The binder covers a mostly helical, largely hydrophobic surface on a Rha family transcriptional regulator from Bacteroidota. The sequence shown may be just one domain of that protein. All structures and binding effects described here come from computation, and none has been measured.

Target sequence: MNQLSISKKMTSREIADITGKNHHHLLRDIRKMEKAWEKVTETKFGFSEYADSTGRRLPQYELTKTECLYIATKFNDEHGQG

Starting binder: DKGIDKFFRILFRWFIEDEKLYKKYEKLLKKEGNFKEAFKKAKKAYENEDEKKSKKKSPITTFLKYIAKKLFKDPKLIKEAVQ

Structure prediction before any mutation:
Amino acid sequence: MNQLSISKKMTSREIADITGKNHHHLLRDIRKMEKAWEKVTETKFGFSEYADSTGRRLPQYELTKTECLYIATKFNDEHGQG
Amino acid sequence: DKGIDKFFRILFRWFIEDEKLYKKYEKLLKKEGNFKEAFKKAKKAYENEDEKKSKKKSPITTFLKYIAKKLFKDPKLIKEAVQ
């Protein structure tokens, strides 16, 4: 049961804050990346909801350490990986 | 992009708890110009290292294998990650 550091997840909101990206745009990008991920792993990224300051329920991804690294490599490859 | 670079640095610290190992990887990234190229070299080194076990291991090679192992649970996933 020592998965706290390995299984700790980062939300797409946290990623947006770190990167300076718009969260709504980031959700769209991650969805595209999920297609390739699912094709290989047959798994989907974690998905959940959060309440914004007005109480509205909005979507977000919850990503493992490994999933975050995968996504990061896709961000850094803006032009098809050369 | 400085935001994406910040994200990579946070993730590296998250994956790599050893400060000396992190610094060696940071040097490798700087030498390669970006994380993507460093990752591609790590992938190749890991694949070749498993087939040729005659060389003395260095801290850099161990770091690259560690990263490759953390990402390479499935060879197809590795392929997708570098596309």

In the starting model, the binder's first helix supplies much of the interface. Its Phe7 lies among target Ile15, Ile18, Thr19, Ala72 and Phe75, its Leu11 meets Cys68 and Leu69, and its Trp14 reaches Met10 and Lys65. The binder's fifth helix covers a patch formed by target Trp37, Val40, Thr41 and Tyr70. Substitutions always refer to the binder, and each variant is built on and compared with the incumbent, the best design up to that point.

Leu64Phe enlarges a residue in the fourth helix that has no consistent contact with the target. The variant scores level with the incumbent, so the starting design stays. The phenylalanine finds no lasting partner either, while binder Leu71 gains target Thr66 and binder Leu77 loses Thr41. In this pose, the added hydrophobic surface apparently has nothing on the target to cover.

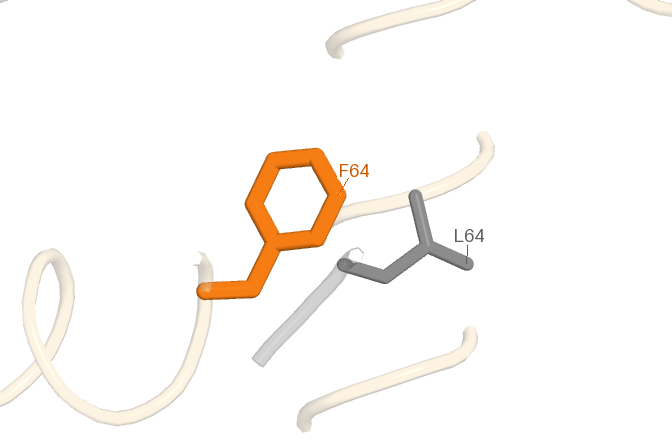
Leu64Phe, with the old binder laid onto the new pose and no target residue near enough to draw; close-ups show the old side chain in gray, the new one in orange and target residues in blue. These views use one predicted model apiece and draw its polar contacts as dashes; the description keeps to bonds found in a majority of the models.

Lys76Arg exchanges one positive side chain for another in the fifth helix, where the lysine rests against target Val40. The predicted stability of the complex is essentially unchanged, and the substitution is not kept. Arginine has no steady partner, and binder Leu77 and Glu80 slip off target Thr41 and Val40, respectively. These contacts seem to contribute little in the starting pose.

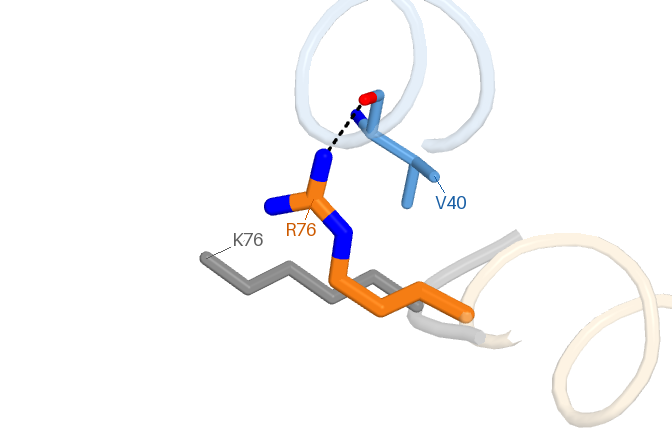
Lys76Arg beside target Val40.

Lys36Arg makes the same exchange in the third helix, at a lysine that only grazes target Asn76. It scores neither above nor below the incumbent to any clear degree and is set aside. The arginine brushes target Phe75 and Asn76, and binder Leu11 loses its contact with Leu69. Either positive side chain probably stays too peripheral to matter.

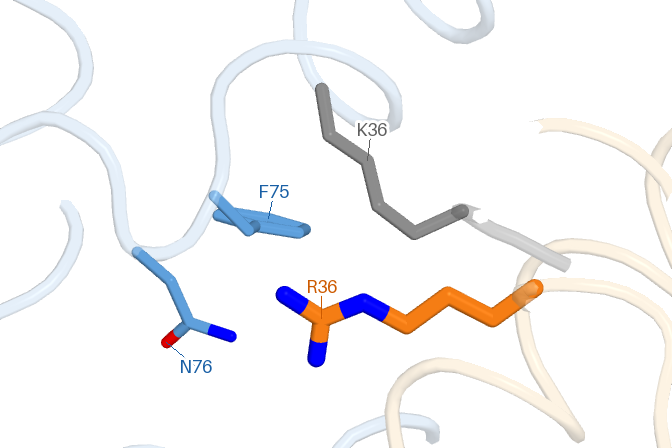
Lys36Arg near target Phe75 and Asn76, with the old binder laid onto the new pose.

Phe8Tyr adds a hydroxyl to a first-helix ring that lies against target Ala72, Thr73 and Asn76. This variant scores far above the starting design and becomes the incumbent. The tyrosine retains only Ala72, but the binder settles into a different pose. Binder Asp18 now forms a salt bridge with target Lys65, Leu21 lies against that same lysine, and Tyr25 hydrogen-bonds to Thr66. In exchange, binder Phe15 leaves Lys65, Leu71 leaves Leu69 and Leu77 leaves Trp37. A hydroxyl plausibly suits the polar edge near Asn76, although no hydrogen bond from it appears in this model. Much of the predicted gain may come from the new seating of the whole binder.

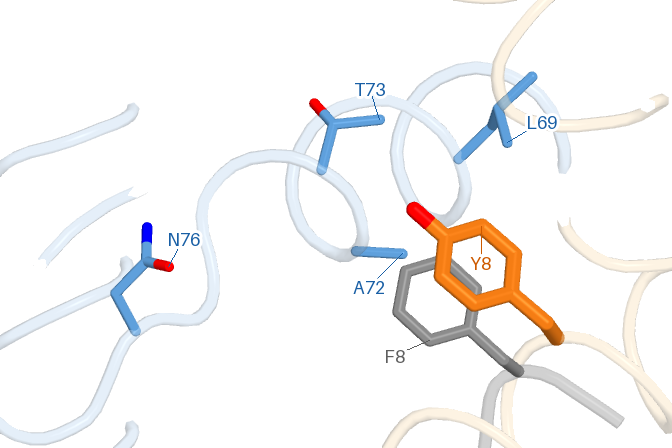
Phe8Tyr among target Leu69, Ala72, Thr73 and Asn76.

Leu64Phe/Val82Ile enlarges two hydrophobic residues. In the new pose Leu64 just reaches target Leu69, while Val82, in the fifth helix, sits against Trp37 and Thr41. The pair is predicted to stabilize the complex, and both substitutions join Tyr8 in the incumbent. Phe64 now makes firm contact with Leu69, and Ile82 keeps the valine's partners. Binder Phe15 and Tyr25 also close around Leu69, and Tyr8 gains a hydrogen bond to target Asn76. The contacts of binder Phe7 with Cys68, Leu21 with Lys65 and Ile67 with Leu69 disappear. Better burial of Leu69 and a fuller fit at Trp37 are both plausible explanations. Neither substitution can take the credit alone, since Leu64Phe was neutral by itself only in the earlier background, where the pose was different.

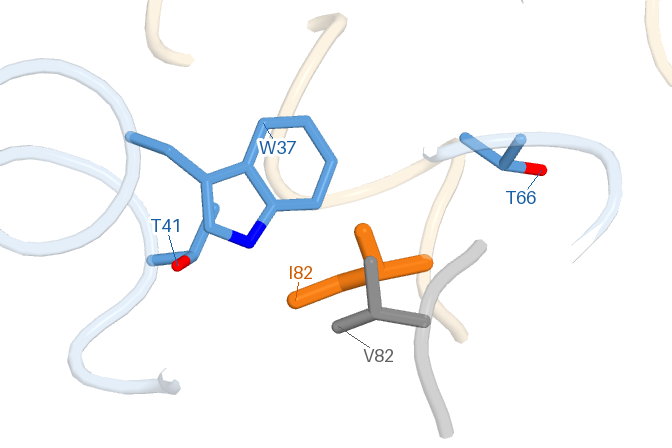
Val82Ile with target Trp37, Thr41 and Thr66.

Leu21Tyr places an aromatic ring in the second helix, where the leucine now only skims target Lys65. The variant scores below the incumbent and is dropped. Yet the tyrosine lies against Lys65 and hydrogen-bonds to its backbone, so the contacts do not explain the result. A new hydrogen bond is no guarantee of a better prediction.

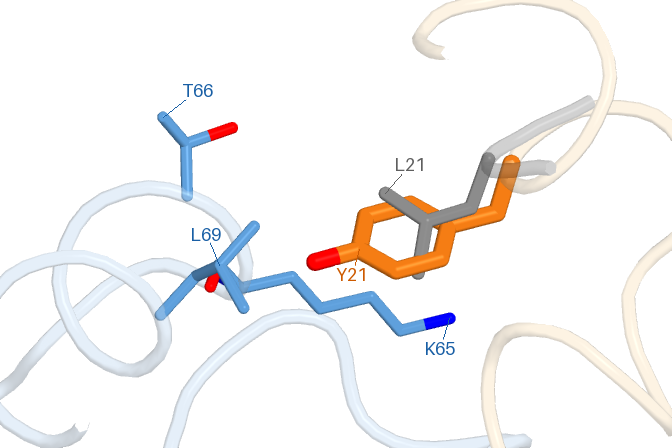
Leu21Tyr with target Lys65, Thr66 and Leu69.

Pro75Lys replaces a proline at the start of the fifth helix that has marginal contact with target Val40. It is predicted to destabilize the complex severely and is not retained. The lysine has no stable partner, and the binder moves. Binder Phe15 returns to target Lys65, while the Asp18 salt bridge breaks, Tyr25 leaves Leu69 and Ala68 leaves Thr73. Proline often favors the first turn of a helix, so its value here may lie in positioning the fifth helix.

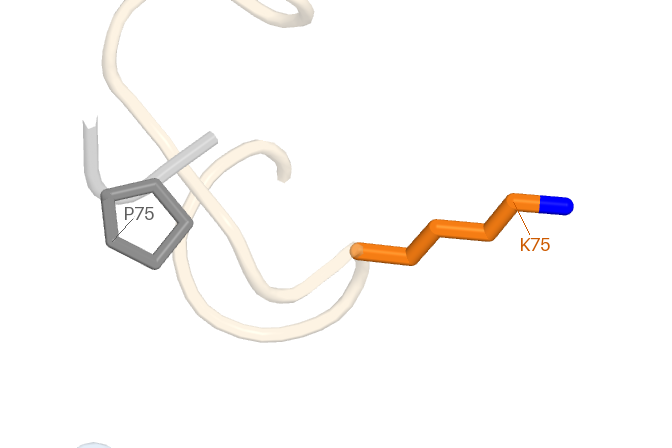
Pro75Lys, with the old binder laid onto the new pose and no target residue within drawing range.

Lys69Ser shortens a fourth-helix residue of the binder that makes no regular contact with the target. The result falls far below the incumbent, which stays. Serine makes no contact either, but the pose changes. Binder Trp14 picks up target Lys8 and Lys9, and Phe39 meets Thr73, while the Asp18 salt bridge is lost and both Tyr25 and Phe64 leave target Leu69. Direct contacts offer no cause. Serine's weaker preference for helices might unsettle the segment that carries Phe64.

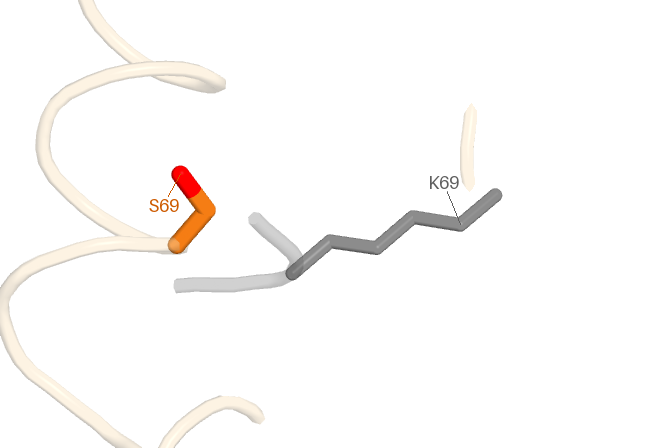
Lys69Ser, with the old binder laid onto the new pose and no target residue close enough to show.

Ile78Phe puts a ring in place of a fifth-helix side chain nestled against target Trp37 and Val40. A large destabilization of the complex is predicted, and the isoleucine is kept. Phe78 holds neither partner. The binder shifts, bringing its Tyr8 onto target Leu69 at the cost of the hydrogen bond to Asn76, and giving up the Asp18 salt bridge and the contact of Tyr25 with Leu69. The patch seems to need the shape of a compact aliphatic side chain as well as its hydrophobicity.

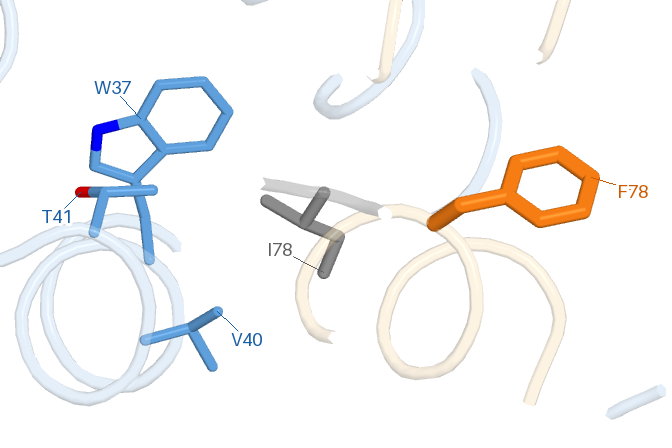
Ile78Phe with target Trp37, Val40 and Thr41.

Asp1Glu/Tyr8Trp lengthens the binder's first residue, which lightly contacts target Asn76, and replaces the tyrosine that rests against Ala72 and hydrogen-bonds to both its backbone and Asn76. The variant scores far below the incumbent, and neither change is carried forward. Glu1 has no steady contact. Trp8 spreads over target Leu69, Ala72 and Thr73 without either hydrogen bond, and in the altered pose binder Asp18 loses Lys65 while Tyr25 and Phe64 lose Leu69. Loss of the hydroxyl is a reasonable suspect, given how much better tyrosine fares than phenylalanine, but the two substitutions are not separated.

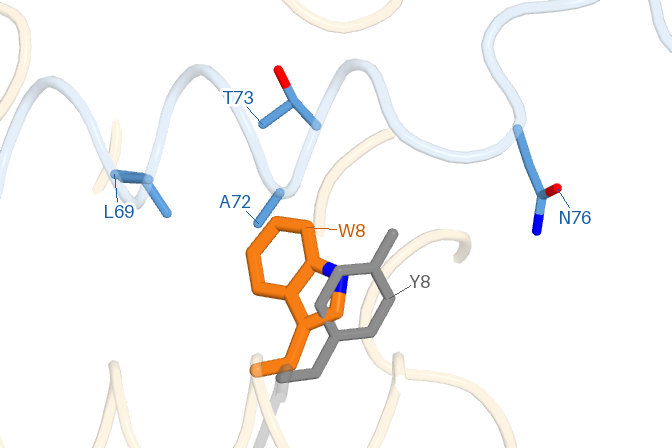
Tyr8Trp with target Leu69, Ala72, Thr73 and Asn76.

Leu11Ile/Pro75Ala alters the first-helix leucine that meets target Cys68 and Leu69, along with the proline at the edge of Val40. Together they are predicted to destabilize the complex greatly, so the incumbent stands. Ile11 keeps both partners, whereas Ala75 has none. The binder again moves, losing the Asp18 salt bridge and the hold of Tyr25 and Phe64 on target Leu69. The outcome fits a structural role for the proline, as with Pro75Lys, though isoleucine's branching close to the backbone could also contribute.

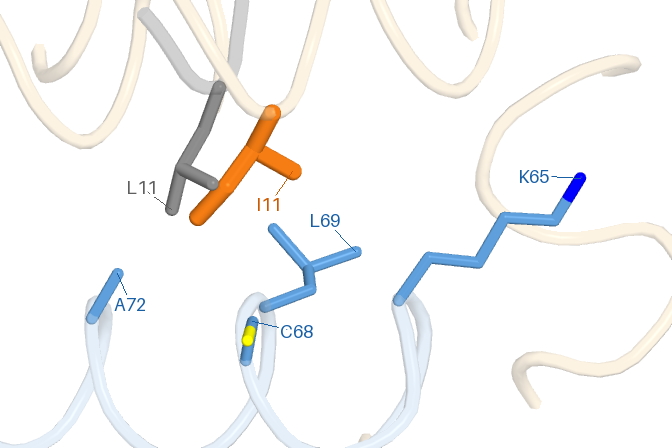
Leu11Ile with target Lys65, Cys68, Leu69 and Ala72.

Phe64Tyr adds a hydroxyl to the ring that covers target Leu69. It scores far below the incumbent and is discarded. Tyr64 no longer holds the target, binder Tyr25 also comes off Leu69, and Trp14 leaves Cys68. In the shifted pose, binder Glu17 takes over from Asp18 in the salt bridge with target Lys65. The same chemical change that helps at position 8 probably puts a polar group into nonpolar surroundings here, where leucine and phenylalanine are both tolerated.

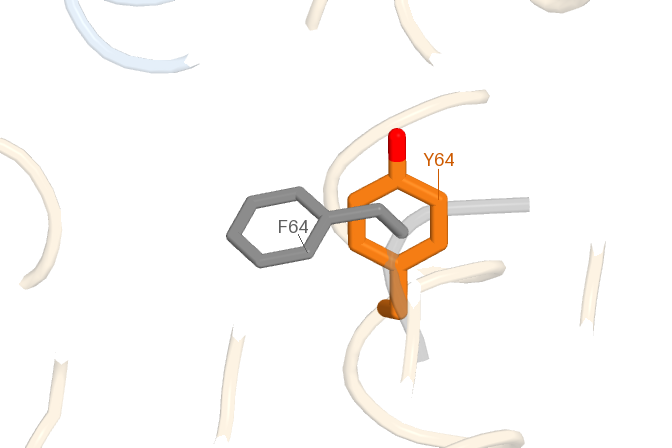
Phe64Tyr, with the old binder laid onto the new pose and no target residue near enough to appear.

Lys79Asp/Ala81Pro changes two fifth-helix residues, a lysine lying against target Val40 and an alanine in faint contact with Thr66. The complex is predicted to be much less stable, and both are dropped. Neither new residue engages the target. As the binder moves, its Phe72 reaches Trp37, but Leu11 and Phe15 lose Leu69 and Trp14 loses Cys68. Aspartate lacks the long aliphatic stem that lysine can lay against a valine, and a proline this late in a helix is likely to distort it. Either could be responsible.

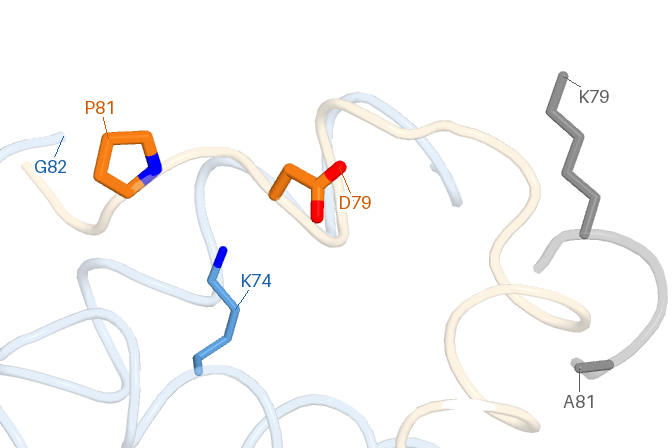
Lys79Asp/Ala81Pro with target Lys74 and Gly82, the old binder laid onto the new pose.

Ala68Val enlarges a small fourth-helix residue that sits against target Thr73. This puts the variant far below the incumbent, and alanine stays. Valine fails to keep the contact, and in the resulting pose binder Leu11 and Tyr25 leave target Leu69 and the Asp18 salt bridge opens. The helices probably approach too closely here to admit a branched side chain.

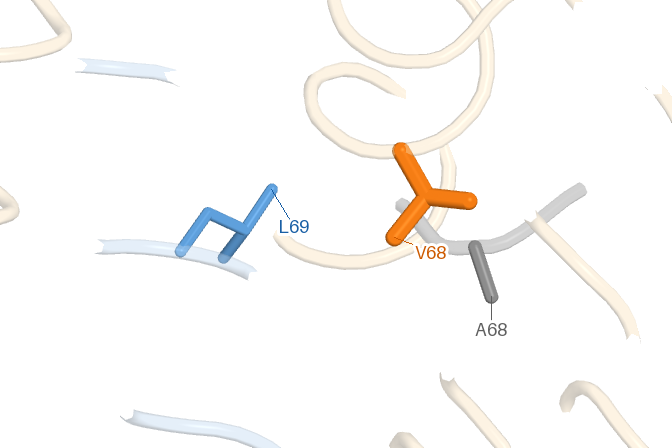
Ala68Val near target Leu69, with the old binder laid onto the new pose.

Phe64Tyr/Lys79Phe combines the hydroxyl at the Leu69 contact with an aromatic replacement for the lysine on target Val40. The prediction is a strong destabilization of the complex, leaving the incumbent in place. Neither ring finds a lasting partner, and the displaced binder loses the Tyr8 hydrogen bond to Asn76, the Asp18 salt bridge and the contact of Tyr25 with Leu69. Phe64Tyr alone already does comparable harm, so Phe79 evidently offers no rescue, and its own effect is unresolved.

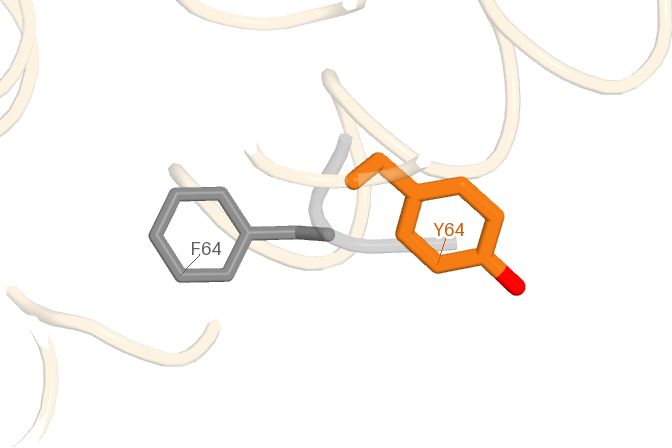
Phe64Tyr from the paired variant, with the old binder laid onto the new pose and no target residue close enough to draw.

Ile78Asn swaps the side chain on target Trp37 and Val40 for a polar one of similar size. It scores far below the incumbent and is not adopted. Asparagine makes no steady contact, and the binder shifts so that its Trp14 meets target Lys8 and Lys9, while Asp18 loses Lys65 and Tyr25 and Phe64 lose Leu69. Taken with Ile78Phe, this suggests that the position needs both a nonpolar surface and the appropriate shape.

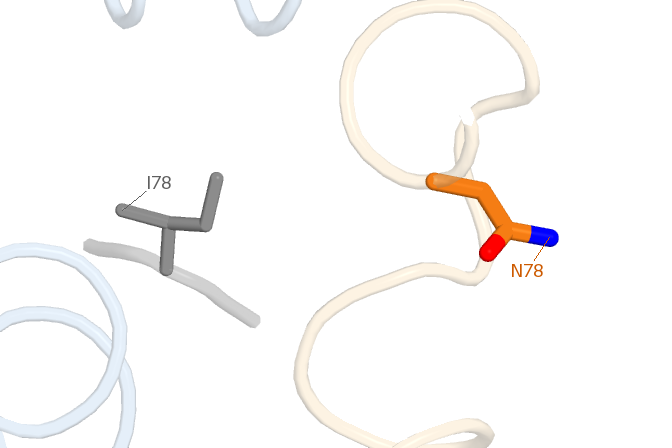
Ile78Asn, with the old binder laid onto the new pose and no target residue in range.

The best design overall is Phe8Tyr/Leu64Phe/Val82Ile. It scores far above the starting binder, and its interface is predicted with confidence.

Final binder: DKGIDKFYRILFRWFIEDEKLYKKYEKLLKKEGNFKEAFKKAKKAYENEDEKKSKKKSPITTFFKYIAKKLFKDPKLIKEAIQ

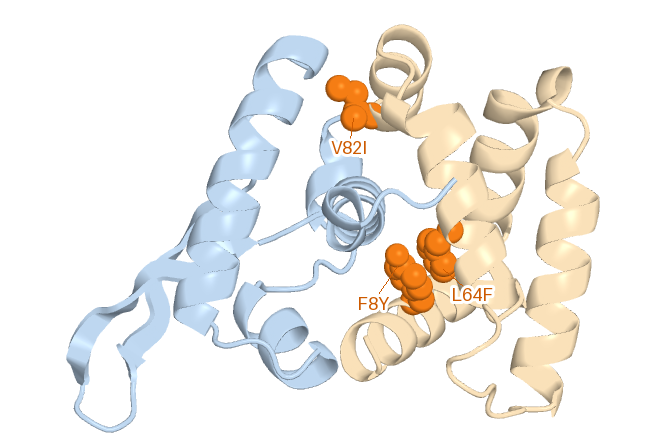
The final complex, with the target in pale blue, the binder in pale orange and the side chains that differ from the start as orange spheres.

On this target, the predictions favor a binder that surrounds Leu69 with hydrophobic side chains, here Leu11, Phe15, Tyr25, Phe64 and Phe72. The first helix extends that cover through Ile4, Phe7 and Ile10 on the patch around target Ile18 and Phe75, and through Trp14 on Met10, Lys65 and Cys68, although these binder positions were not varied. Target Trp37, Val40 and Thr41 are best served by branched aliphatic residues at binder positions 78 and 82, with Lys79 alongside, and target Thr73 by a small alanine at position 68.

The favored polar groups sit at the margins: binder Tyr8 bonding to the Ala72 backbone and Asn76, Tyr25 bonding to Thr66, and Asp18 pairing with Lys65. Binder Pro75 and Lys69 are worth keeping despite having little or no contact with the target. The predictions argue against a hydroxyl at position 64, valine at 68, tyrosine at 21, and an aromatic or polar residue at 78. Most of the large predicted losses come with a shifted pose in which Asp18 leaves Lys65 and Tyr25 leaves Leu69, so the favored designs are those that preserve this seating of the whole binder.